Side-chain swaps in a minibinder against an SDR family oxidoreductase

Target, an SDR family oxidoreductase from Micromonospora: MRGRVAVVTGAGSGIGLAVARRLADEGAEVVSADLDVSACVGVPVTADLGTPAGVAAVVREVTSRYGGADVLVNNVALAPYRDAFTDIDDAAWQRTWDVNVMSCVRLCRALVPLMVERGGGSVVTIGSEAARHPKPHMLDYAVSKAALLSLAKGLALEYGSRGVRVNTVAPGPTRTATMDAYLESVALRLGIDVSAAADHVVHELRRLPLGRMNEPEDVAEVVLFLAGDRSRQVTGSEYAVNGGSTASM

Starting minibinder, 67 residues: MSEKLKELKELLEILNKAEIPGLDEDEMKVIIDLAREAIAAGDPDPEYIEKAIKIVKKVLKFSYGFQ

The site combines a helical stretch of the target, A177 to R189, with neighbouring loops. Binder helices 2 and 3 lie against that stretch, meeting the nonpolar surfaces of target A181, Y182 and L188 and the polar side chains of E184, S185 and R189. Helix 2 also reaches target Y81, D83, K135 and M138, and the binder loop just before it runs past target L78, T178 and R206.

All structures and binding outcomes here are computed predictions, not measurements. Each variant is built on the current lead, the best design so far, which at first is the starting sequence.

Variant 1. Judged against the current lead, L34Y confers diminished predicted binding. Binder L34, on helix 2, rests against target S185, L188 and R189. With tyrosine there, the binder cannot be placed reliably, so its new contacts are unknown. The aromatic ring may be too bulky for a space that suits leucine. L34 stays.

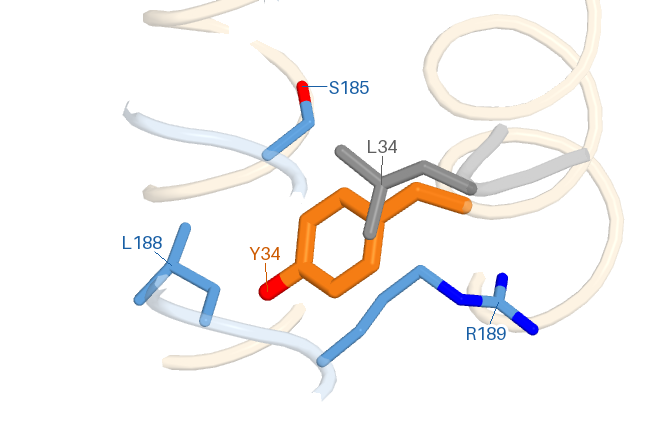
The L34Y swap beside target S185, L188 and R189, with the old side chain in gray, the new one in orange and target residues in blue. Only one of the repeated predictions is pictured each time, with dashes for its possible hydrogen bonds; only those that persist from model to model count as bonds in the text.

Variant 2. When introduced together, N16K and V30N are predicted to improve binding greatly. On binder helix 2, N30 keeps the contact that valine makes with target Y182 and adds hydrogen bonds to target S185 and R189. On helix 1, position 16 stays peripheral, grazing target Y81 and R82 as asparagine and Y81 and D83 as lysine. Elsewhere, binder I55 gains contact with target L188, while binder L23 leaves target M179. A small amide that satisfies polar neighbours is an attractive explanation, but neither swap is tested alone. Both are carried forward.

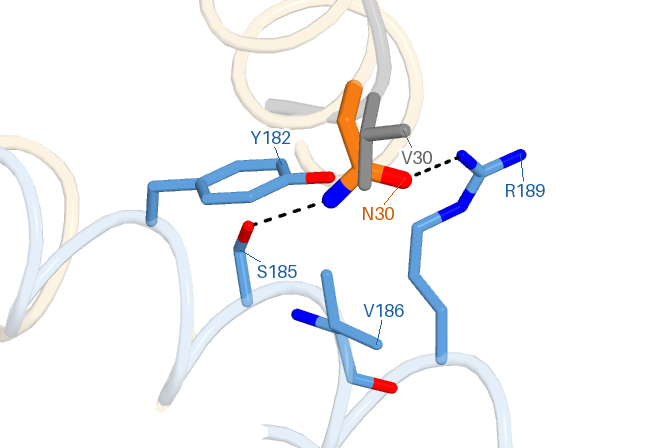
The V30N swap with target Y182, S185, V186 and R189.

Variant 3. With I20A and E37K, the modelled complex seems far more loosely bound. In the binder loop, I20 lies against target T178, whereas alanine only brushes target A79. On helix 2, E37 forms a salt bridge with target R189, and lysine finds no lasting partner. Binder L34 also loses touch with R189, although binder L23 gains target Y182. Placing a positive charge near the arginine is a likely cost, but its share cannot be separated from that of I20A. Neither swap is kept.

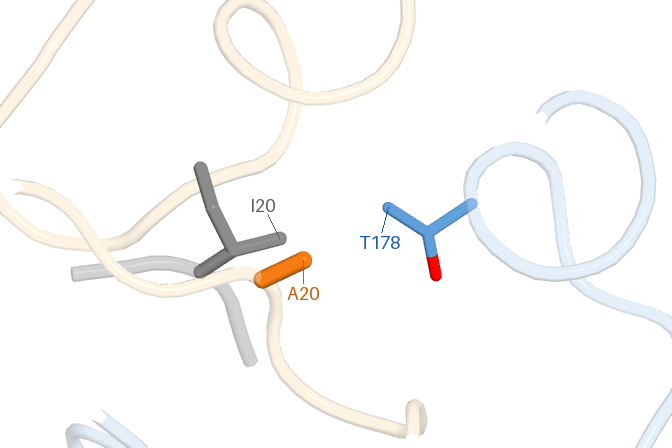
The I20A swap with target T178.

Variant 4. With I20V in place, the binder is predicted to bind the target better. Valine only skims target A79 and T178, where isoleucine sits firmly against T178, and the backbone hydrogen bond from binder P21 to T178 drops out. These contacts do not explain the gain. The result does suggest that a large side chain is unnecessary at position 20. I20V joins the current lead.

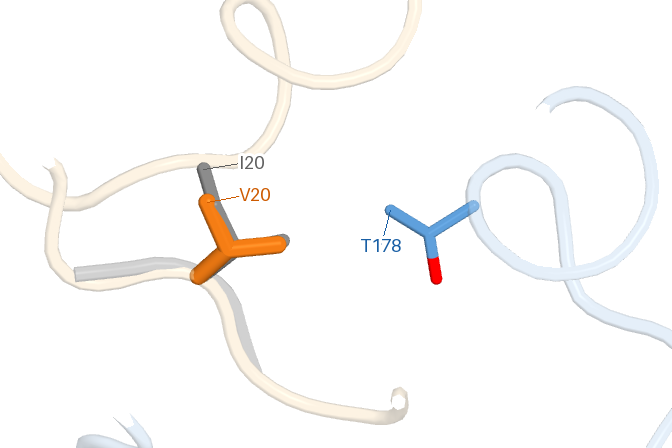
The I20V swap with target T178.

Variant 5. The Q67N variant is expected to show weaker binding than the current lead. This is the binder's last residue, and neither glutamine nor the shorter asparagine holds a stable contact with the target. Binder Y64 gains a hydrogen bond to the backbone of target L49, which leaves the decline unexplained. Q67 stays.

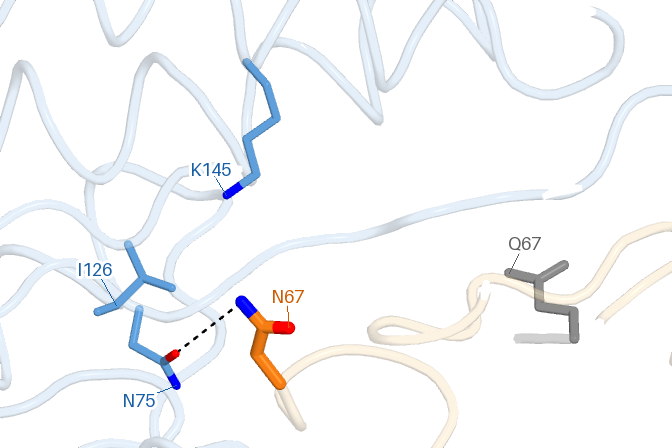
The Q67N swap with target N75, I126 and K145, the old binder overlaid on the new pose.

Variant 6. Compared with the current lead, D33Q and I55L together confer greatly diminished predicted binding. Binder D33, on helix 2, has only a glancing contact with target R189, while I55, on helix 3, nestles against target A181, E184 and S185. The variant yields no trustworthy arrangement of the complex. Leucine's different branching may fit the target helix poorly, or the loss of a negative charge near R189 may matter. Both swaps are dropped.

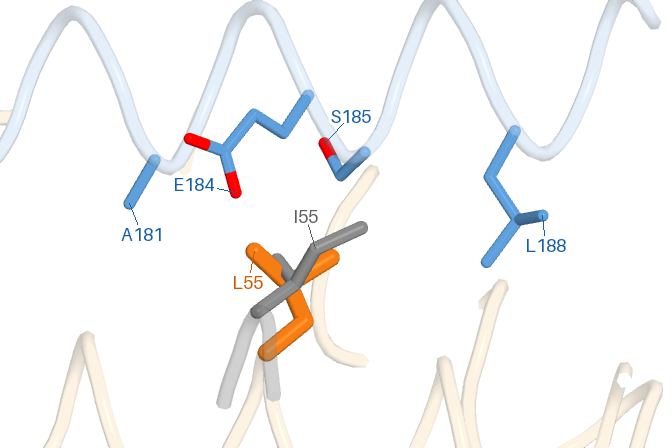
The I55L swap with target A181, E184, S185 and L188.

Variant 7. When introduced into this binder, E25A improves computed binding. At the start of helix 2, E25 touches target K135 and M138 and forms a salt bridge with the lysine. Alanine keeps only the M138 contact, but binder D24 now pairs with K135 and binder D26 settles against it. The neighbouring acids seem able to serve the lysine, so a small, helix-favoring residue may be enough beside the methionine. E25A is carried forward.

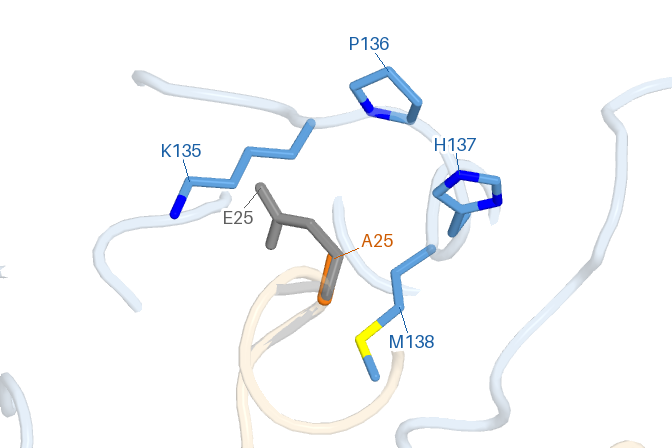
The E25A swap with target K135, P136, H137 and M138.

Variant 8. With G22N, the modelled complex seems about as tightly bound as before. In the binder loop, glycine grazes target T178, and asparagine extends that faint contact to target I15 and T176. Hydrogen bonds appear from binder N30 to target R189, and from binder Y64 to target D48 and the L49 backbone, without a net benefit. The current lead keeps G22.

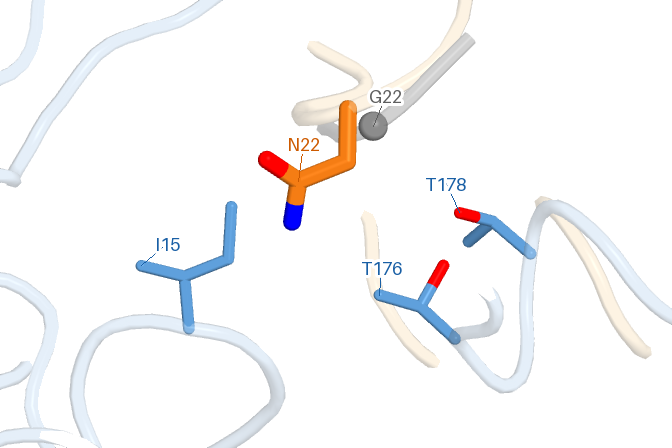
The G22N swap with target I15, T176 and T178.

Variant 9. With I32W in place, the binder is predicted to bind the target worse. Both side chains lie against target Y81 from helix 2, so the larger ring finds no new partner. Binder D26 loses its close fit against target K135, while binder N30 gains a hydrogen bond to target R189 and binder Y64 meets target V76. The added bulk may nudge the helix out of its preferred position. I32 stays.

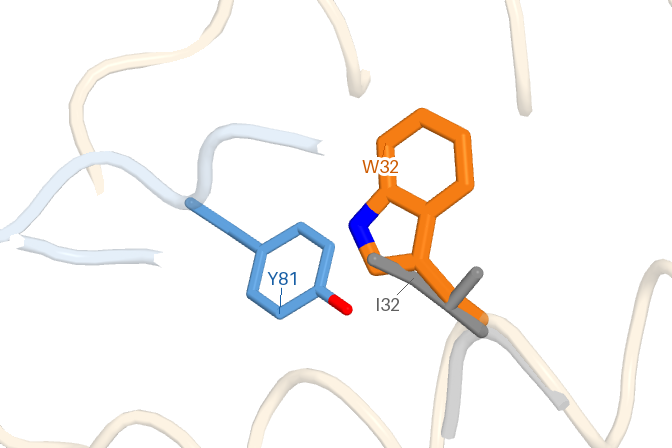
The I32W swap with target Y81.

Variant 10. The variant carrying P21G and A38V is expected to show stronger binding than the current lead. In the lead's model, binder P21 again makes a backbone hydrogen bond to target T178, whereas glycine only brushes target A77, A79 and T178. Position 38, on helix 2, has no persistent target contact as either residue. Binder Y48 gains a hydrogen bond to the backbone of target L188, while binder E27 and I55 lose contact with target M179 and L188, respectively. A more flexible loop or altered packing within the binder could help, but neither swap can take the credit alone. Both are kept.

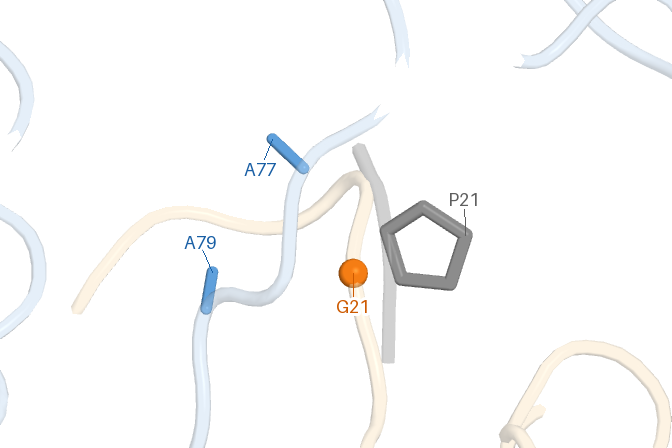
The P21G swap with target A77 and A79.

Variant 11. Judged against the current lead, Q67S confers essentially no change in predicted binding. The terminal glutamine has no settled partner, while serine makes a backbone hydrogen bond to target N75, and binder E27 regains target M179. A bond at a probably mobile chain end may be worth little. The swap is not carried forward.

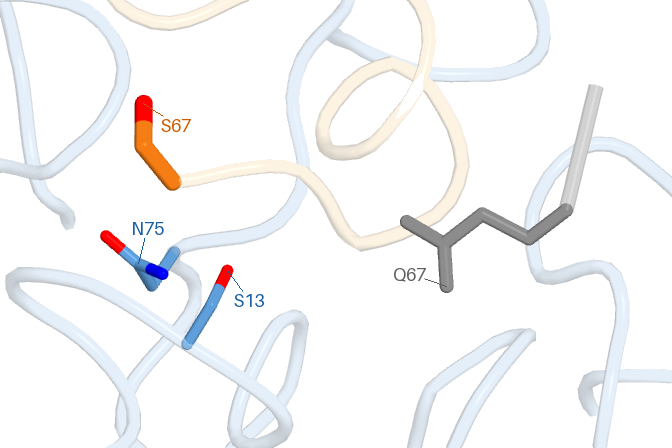
The Q67S swap with target S13 and N75, the old binder overlaid on the new pose.

Variant 12. When introduced together, I31K and R36Q severely impair computed binding. On binder helix 2, I31 sits against the ring of target Y182, and R36 forms a salt bridge with target D83. The variant has no dependable placement on the target. One swap puts a charge into a hydrophobic contact and the other removes a charge from an ion pair, so either could be responsible. Both are discarded.

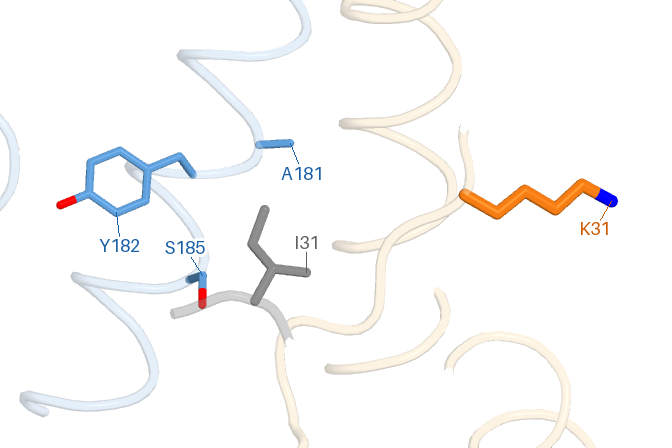
The I31K swap with target A181, Y182 and S185, the variant overlaid on the earlier design's pose.

Variant 13. With I31N and Y48E, the complex is predicted to be far more loosely bound. In the current lead, binder I31 meets target Y182, and Y48, on helix 3, lies against target L188 and hydrogen bonds to its backbone. The variant's position is too uncertain to give new contacts. Both swaps put polar groups against largely nonpolar surfaces, a plausible cost. Position 31 again changes alongside another residue, so its importance remains an inference. Neither swap is kept.

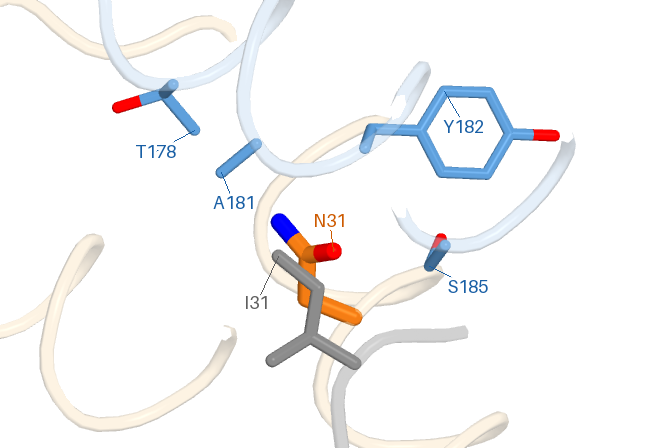
The I31N swap with target T178, A181, Y182 and S185.

Variant 14. With D26G in place, the modelled binder binds the target worse. Binder D26, early in helix 2, rests against target K135 and forms a salt bridge with it, and glycine holds no lasting contact. Losing that charge pair probably matters, and glycine may also loosen the helix. D26 stays.

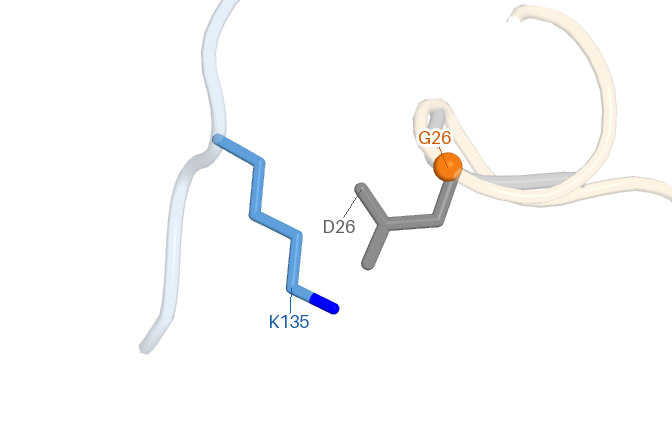
The D26G swap with target K135.

Variant 15. The I55H variant is expected to show much weaker binding than the current lead. Isoleucine spans target A181, E184 and S185, whereas histidine retains only E184. Binder Y48 loses its hydrogen bond to the target L188 backbone. A new hydrogen bond from binder N30 to target R189 and a contact between binder Y64 and target R95 do not compensate. A flat, polar ring seems a poor match here, and the earlier pair containing I55L is consistent with a need for isoleucine's particular shape. I55 stays.

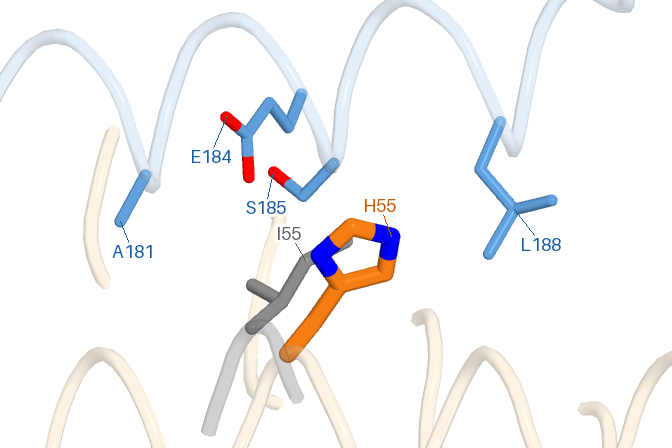
The I55H swap with target A181, E184, S185 and L188.

The best design overall is variant 10, which carries N16K, I20V, P21G, E25A, V30N and A38V. It is predicted to bind far better than the start, and its interface is modelled with confidence. In that final model, binder K16 forms a salt bridge with target D83, and binder V20 makes a backbone-to-backbone hydrogen bond with target A79.

Final sequence: MSEKLKELKELLEILKKAEVGGLDADEMKNIIDLAREVIAAGDPDPEYIEKAIKIVKKVLKFSYGFQ

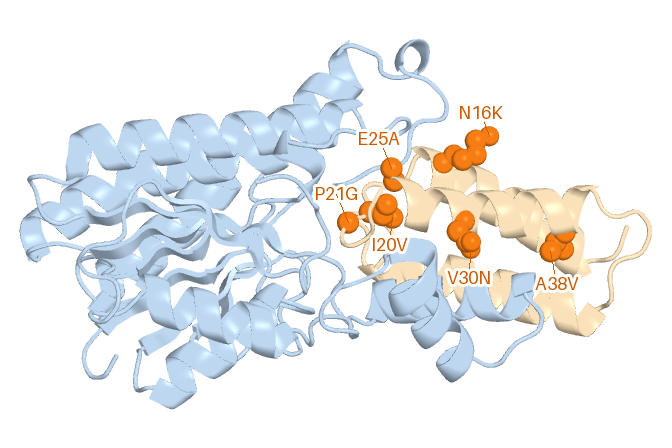
The whole final complex, with the target in pale blue, the binder in pale orange and the side chains that differ from the start as orange spheres.

For this target, the predictions favor closely fitting hydrophobic side chains along its helix from A181 to R189. Single swaps support leucine at binder position 34 and isoleucine at 55, while support for I31 and Y48 comes only from paired swaps. Beside them, asparagine at 30 offers a hydrogen bond to target S185 and, together with K16, brings the one large gain. Against target Y81, isoleucine at 32 is preferred to tryptophan.

Around this core, the predictions favor complementary charges: binder D26 at target K135, binder D24 and E27 at target R206, binder E37 at target R189, and binder K16 and R36 at target D83. Of these, only D26 is tested alone. Smaller residues suit binder positions 20 and 25, and perhaps 21, while the swaps tried at 22 and 67 bring no benefit. The predictions argue against aromatic bulk at 32, 34 and 55 and against glycine in place of the acid at 26. Less certainly, they disfavor polar residues at 31 and a positive charge at 37.